Scientist: The target is the transcriptional repressor MprA from Roseovarius: MLDDFQLTVQEWRALAVLDFLGDAPLYILAQRAGIQKSQTSRLIADLSKRGYIQRKRHPSDKRSTLLSLTETGADLVQQILTQSRIRNRKMLDGLSDEERVQLMALLGKAINSSFRYLEELKQDDTDTYEETTEPASFFEEL

The starting minibinder is: MAFFNLALYIIIALKLFRKGIKSPEDLKLFILLLQGVRYAIYLSSDDPDIFDEDEDGPDGFDPDAAREAAFDAGIAIEDYLENQ

Folding the sequences together gives this model.
Amino acid sequence: MLDDFQLTVQEWRALAVLDFLGDAPLYILAQRAGIQKSQTSRLIADLSKRGYIQRKRHPSDKRSTLLSLTETGADLVQQILTQSRIRNRKMLDGLSDEERVQLMALLGKAINSSFRYLEELKQDDTDTYEETTEPASFFEEL
Amino acid sequence: MAFFNLALYIIIALKLFRKGIKSPEDLKLFILLLQGVRYAIYLSSDDPDIFDEDEDGPDGFDPDAAREAAFDAGIAIEDYLENQ
């Protein structure tokens, strides 16, 4: 899949983050894509050289550079997502629209039950666990 | 590629389920994966309005929240695979 588009996993992560967030400063892109700061500048330079991203000055913070997808980069992301959609559709071909609605609802119930269970696990410090769990970040999305 | 990949969401969720959910982190990942499956179903349907029911219901589907969860699930899957 990514080989068909000549992208590494890290290159795809960077493009996907920009598609998801829109324009972003370099440090946000690195943080959200899980890329080390030391590698991020080279990755961005390579993607810029290939014409997929561009640098802009931040309109309100002249100390930071905004990164954005070019039209070519946005088209590439859309092509990759379309391939994913095609594969997903083929996996679901055996389900009618009614069955898809039912599956969506059942997954919702399982998710809700899982959230309730997660709350029970949060209550497990009623026993003396001396683990340094981090309660403040316990439910934060990474 | 893990982003918006229905098969990977299902495979990893089943792996977690068979191993047993041992930690809140495992359970958080399981929830993200199920949200990713919901979003993949939504995104792959010809008529997404078939899912446009009462979104205020207890099991309601919010496409924007699911998209964010599906993106986060993709990141988490890649991190999971790197650490296994």

Colleague: All structures and outcomes here are computed, with nothing measured in a lab.

Scientist: The first round is Phe30Met + Phe51Tyr. The binder's Phe30, in helix 2, grazes target Ser114, while its loop residue Phe51 rests on target Arg100, Val101 and Met104. What happens?

Colleague: Predicted binding is about the same, so neither swap is kept. Met30 has no steady contact, and Tyr51 retains target Val101 and Met104. Either aromatic ring seems able to cover that patch.

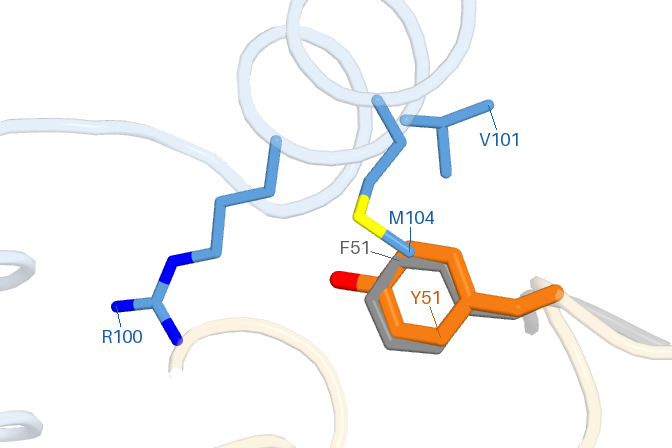
Phe51Tyr is shown with the old side chain in gray, the new one in orange, and target Arg100, Val101 and Met104 in blue. Throughout, dashed lines are the polar contacts of just the one model drawn; the text counts only contacts that most of the models share.

Scientist: What about Leu27Trp + Arg67Lys? Leu27, in helix 2, touches target Ser114, Tyr117 and Leu118. Arg67, in helix 3, lies against target Phe20 and forms a salt bridge with Asp19.

Colleague: The predicted effect is neutral, and the starting design stays. Trp27 also reaches target Leu121, while Lys67 keeps Phe20 but loses the bridge. A gain may offset a loss, or neither may matter much.

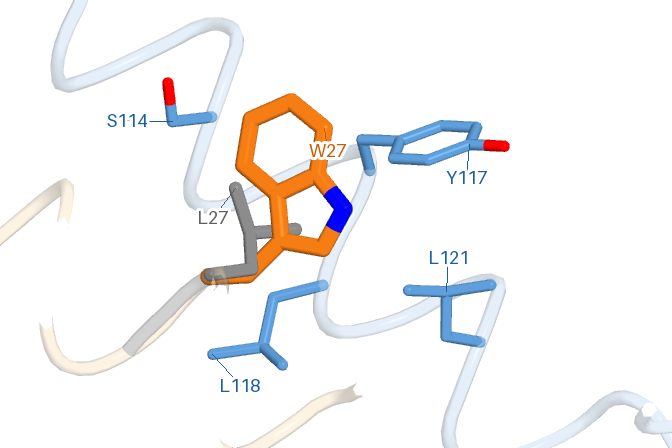
Leu27Trp is shown with target Ser114, Tyr117, Leu118 and Leu121.

Scientist: And Lys28Glu, where the helix 2 lysine leans on target Leu118?

Colleague: Predicted binding hardly moves, so the swap is dropped. Glu28 keeps that contact and adds a salt bridge to target Lys122. Pairing charges means giving up some of their contact with water, which may cancel the benefit.

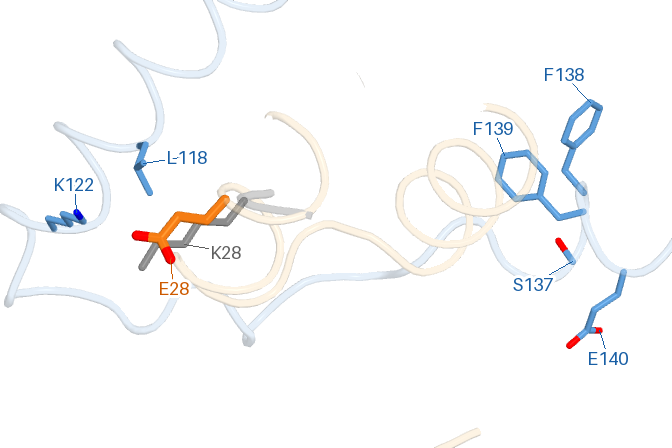
Lys28Glu is shown with target Leu118, Lys122 and Ser137 through Glu140.

Scientist: Glu68Leu replaces a helix 3 residue that sits against target Phe20. How does it fare?

Colleague: It makes no real difference to predicted binding and is not kept. Leu68 touches the same ring, so the carbon stretch of glutamate may already supply the packing available there.

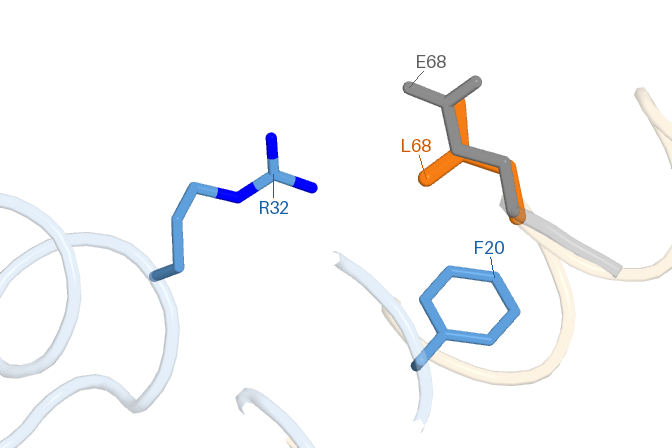
Glu68Leu is shown with target Phe20 and Arg32.

Scientist: Next is Lys28Glu + Asp72Glu. Lys28 touches target Leu118, and Asp72, in helix 3, forms a salt bridge with target Arg32.

Colleague: The prediction is level with the start, which stays. Glu28 again pairs with target Lys122, and Glu72 preserves the bridge to Arg32, whose flexible side chain can apparently accommodate either acid.

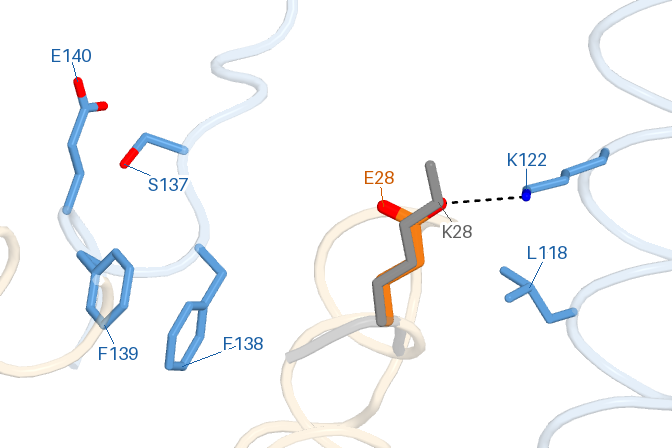
Lys28Glu is shown among target Leu118, Lys122 and Ser137 through Glu140.

Scientist: What does Phe30His + Leu34Ile do? Both are in helix 2, with Phe30 brushing target Ser114 and Leu34 against target Ile111.

Colleague: The pair is predicted to impair binding and is discarded. His30 has no steady partner, while Ile34 touches target Leu107 as well as Ile111. The contacts don't readily explain the decline. The more polar histidine, or isoleucine's branching near the backbone, might unsettle the helix.

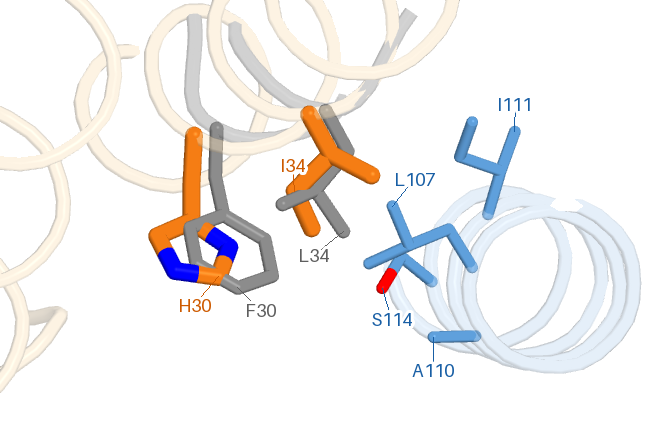
Phe30His + Leu34Ile is shown with target Leu107, Ala110, Ile111 and Ser114.

Scientist: Phe4Arg + Ser45Tyr changes two loop positions. Phe4 touches target Leu81 and makes a backbone hydrogen bond to Asn88, while Ser45 only skims target Arg89 and Arg100.

Colleague: Predicted binding is essentially unchanged, so neither carries forward. Arg4 keeps both contacts but sits near the like charge of target Arg85. Tyr45 lies against target Asp97 and Arg100 and hydrogen bonds to the backbone of Asp97 and Val101. Repulsion and packing lost elsewhere may offset those additions.

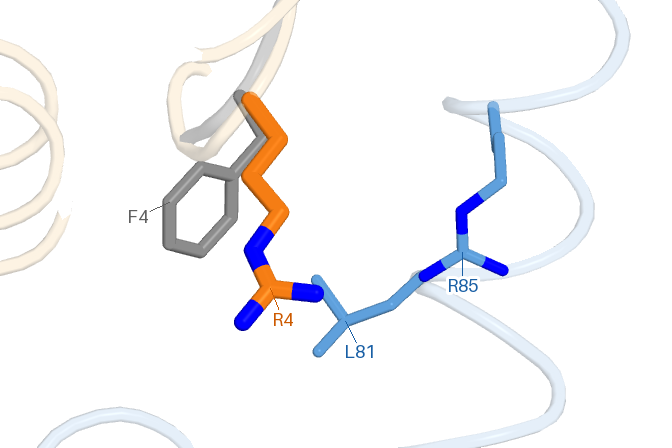
Phe4Arg is shown with target Leu81 and Arg85.

Scientist: How about Ala7Ile + Asp72Ser? Ala7, in helix 1, meets target Met91, and Asp72 pairs with target Arg32.

Colleague: The predicted effect is negligible, and the start remains the best design so far. Ile7 still meets Met91, while Ser72 has no steady contact. This suggests the bridge is dispensable, unless the larger isoleucine compensates.

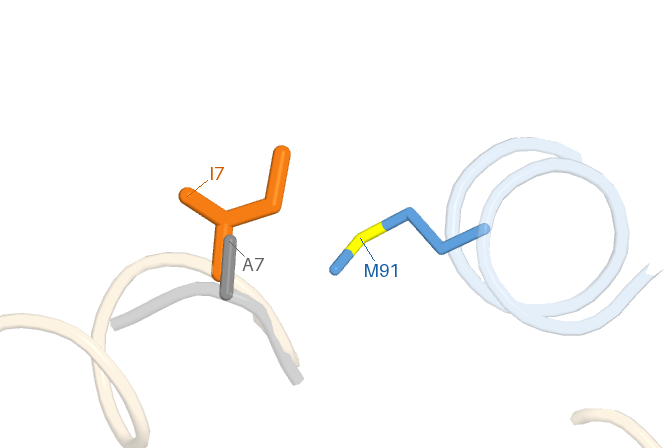
Ala7Ile is shown with target Met91.

Scientist: Then comes Phe3Ile + Leu32Lys. Phe3, in the opening loop, rests on target Trp12 and Arg13. Leu32, in helix 2, has no steady target contact.

Colleague: This is predicted to improve binding, and both swaps carry forward. Ile3 only grazes target Trp12, Ala16 and Ser84, and Lys32 has no steady partner either. Elsewhere, binder Phe4 gains a backbone hydrogen bond to target Ser84, and binder Ile12 and Leu16 meet target Phe139 and Phe138. The gain may come indirectly from a better fit, and neither swap can be credited alone.

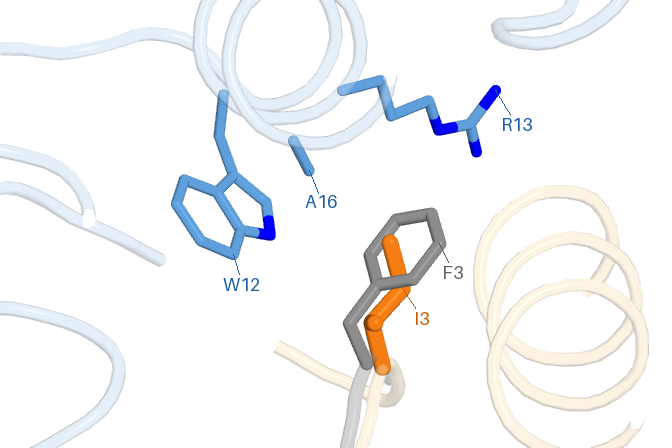
Phe3Ile is shown with target Trp12, Arg13 and Ala16.

Scientist: On that design, what does Phe71Leu do? The helix 3 ring now lies against target Ala16 and Val17.

Colleague: The predicted effect is positive, making this the best design so far. Leu71 touches target Ala16 and Phe20, while binder Ile3 reaches target Arg13 and binder Leu43 gains a backbone hydrogen bond to target Arg85. A smaller side chain that is still hydrophobic probably fits better against this target helix.

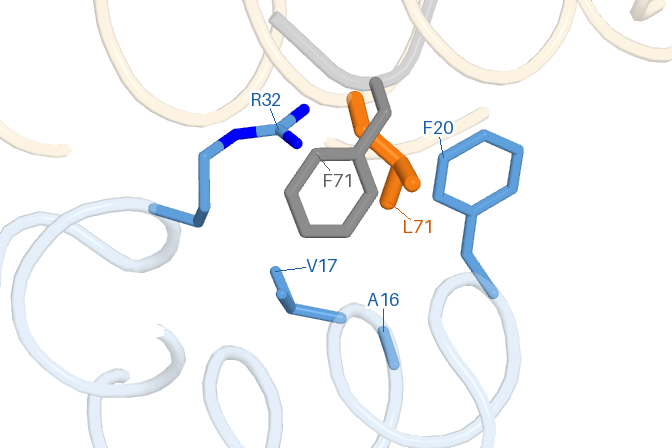
Phe71Leu is shown with target Ala16, Val17, Phe20 and Arg32.

Scientist: And Glu25Leu + Glu68Thr? Glu25, in helix 2, touches target Thr132. Glu68 lies on target Phe20 and now also forms a salt bridge with Arg32.

Colleague: Together they are predicted to impair binding, so both glutamates stay. Leu25 just brushes target Ser137, and Thr68 keeps Phe20 without the bridge. That loss may matter, since the neutral Glu68Leu swap had no such bridge to lose. Threonine is also a poor helix former, though Leu25 could share the blame.

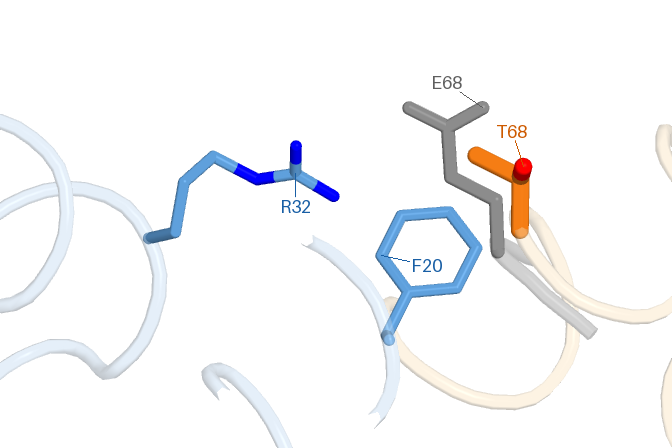
Glu68Thr is shown with target Phe20 and Arg32.

Scientist: What follows from Leu16Arg + Tyr80Ser? Leu16, in helix 1, contacts target Phe138, and Tyr80, in helix 3, contacts target Phe139 and Leu142.

Colleague: The predicted effect is strongly negative, and the pair is dropped. Neither new residue holds a steady contact, and binder Leu29 also loses target Phe139. The target's hydrophobic tail probably needs a nonpolar surface, which charged arginine and small serine fail to supply.

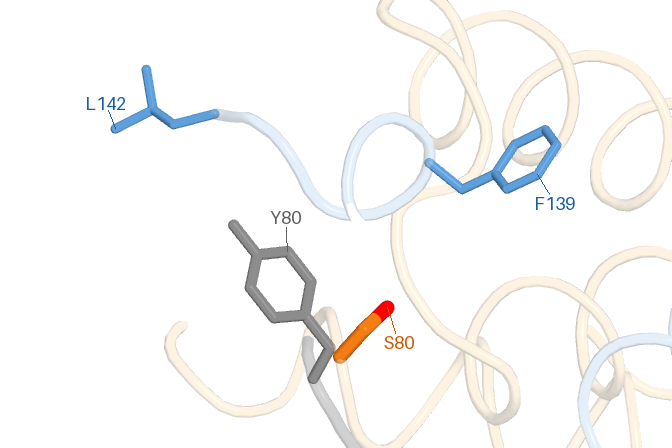
Tyr80Ser is shown with target Phe139 and Leu142.

Scientist: The next round is Phe4Val + Ile31Leu. Phe4 still contacts target Leu81 and Asn88, while Ile31, in helix 2, sits against target Ser114 and Phe115.

Colleague: These swaps are predicted to impair binding severely and are not kept. Val4 retains the backbone bond to Asn88 but loses Leu81, while Leu31 adds target Ile111. Contacts with target Phe138 and Phe139 are lost elsewhere. Valine may be too short, since the longer Arg4 reaches Leu81 in a neutral round, but the changed shape at position 31 could also contribute.

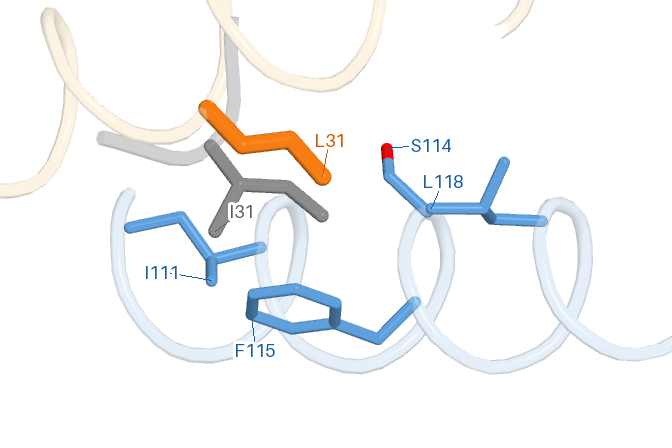
Ile31Leu is shown with target Ile111, Ser114, Phe115 and Leu118.

Scientist: What about Asp46Asn? This loop aspartate forms a salt bridge with target Arg89.

Colleague: Predicted binding holds steady, and the aspartate stays. Asn46 hydrogen bonds to the same arginine, so a polar partner seems sufficient even without a charge.

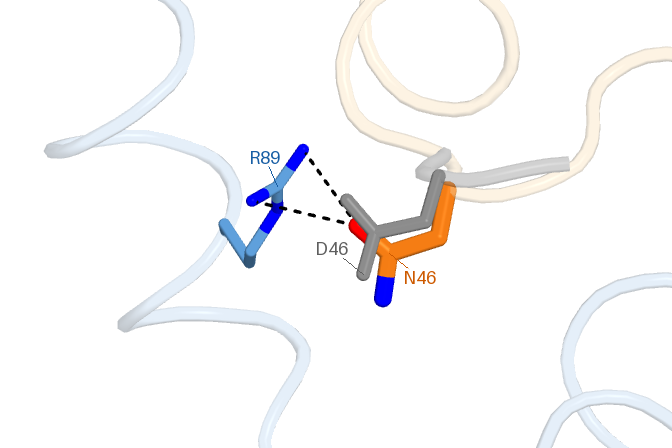
Asp46Asn is shown with target Arg89.

Scientist: And Leu71Glu, where the leucine touches target Ala16 and Phe20?

Colleague: The predicted effect is negative, so leucine remains. Glu71 scarcely reaches Ala16, and the binder shifts on the target. A charged group is probably a poor match for this nonpolar patch.

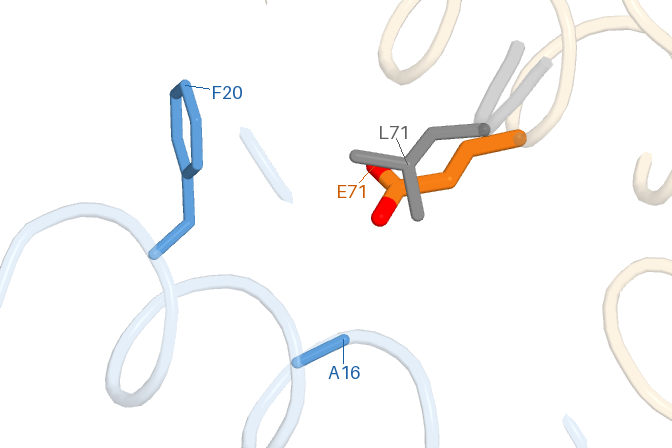
Leu71Glu is shown with target Ala16 and Phe20.

Scientist: How does Leu43Glu + Asp64Lys fare? Leu43, in helix 2, makes a backbone hydrogen bond to target Arg85, and Asp64, in helix 3, grazes target Phe20.

Colleague: The pair is predicted to improve binding and joins the best design so far. Glu43 keeps the backbone bond and adds packing and a salt bridge with Arg85, while Lys64 settles against Phe20. Both the charge pairing and lysine's long carbon chain plausibly help, but their shares can't be separated.

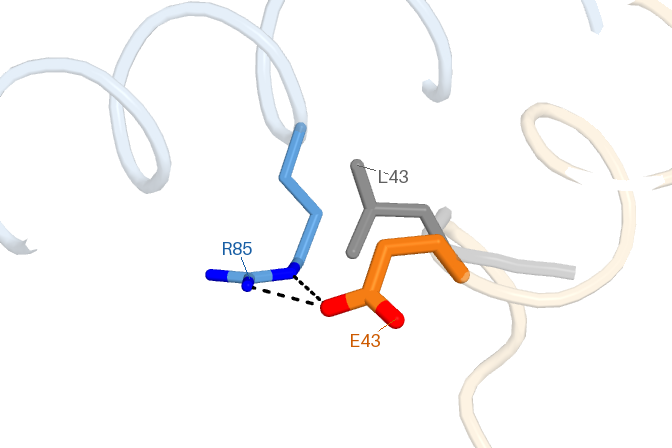
Leu43Glu is shown with target Arg85.

Scientist: What does Asp72Glu do by itself here, with the aspartate paired to target Arg32?

Colleague: No appreciable change in binding is predicted, and the swap is not kept. Glu72 now makes only glancing contact with Arg32. As with serine at this position, the result suggests that the bridge contributes little.

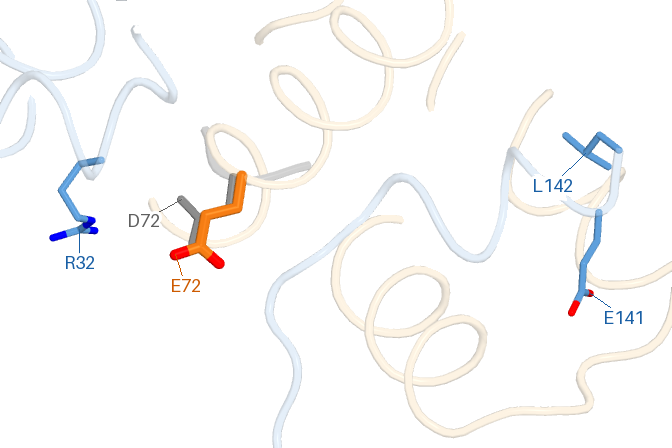
Asp72Glu is shown with target Arg32, Glu141 and Leu142.

Scientist: Which design comes out best overall?

Colleague: The one carrying Phe3Ile + Leu32Lys + Leu43Glu + Asp64Lys + Phe71Leu, which has a confidently modelled interface and is predicted to bind far better than the start: MAIFNLALYIIIALKLFRKGIKSPEDLKLFIKLLQGVRYAIYESSDDPDIFDEDEDGPDGFDPKAAREAALDAGIAIEDYLENQ

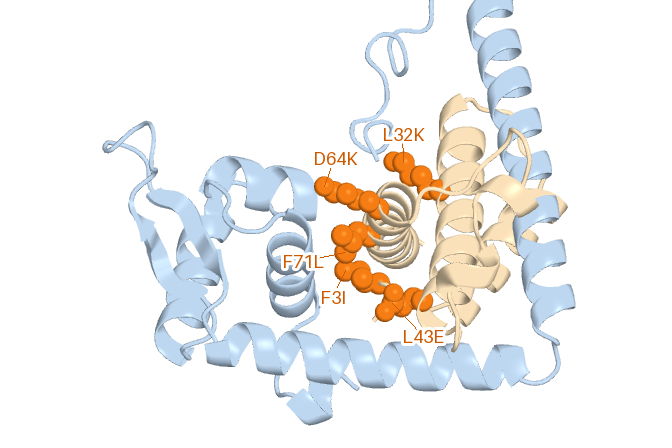
The whole final complex is shown with the target in pale blue, the binder in pale orange and the side chains that differ from the start as orange spheres.

Scientist: So what does this target want from a binder?

Colleague: The predictions favor a broad hydrophobic face, with binder Leu6, Leu27, Ile31, Leu34, Val37, Ile41 and Phe51 covering target residues from Met91 to Leu118. They also favor a side chain at binder position 4 long enough to reach target Leu81, and nonpolar bulk at 16 and 80 for the target's tail, though both lessons come from paired swaps. The clearest preference is at binder position 71, where leucine suits target Ala16 and Phe20 better than phenylalanine or glutamate does.

Around that face, the predictions favor binder Ile3 together with Lys32, and Glu43 facing target Arg85 together with Lys64 on target Phe20. Binder Glu68 seems worth keeping near target Arg32, while position 46 accepts a neutral polar residue and 72 is tolerant. An added salt bridge need not improve predicted binding, as Glu28 shows. The changes to avoid are an acid at 71, stripping the hydrophobic contacts with the tail, and the pairs that reshape helix 2 at 30 and 34, or at 31 while shortening position 4.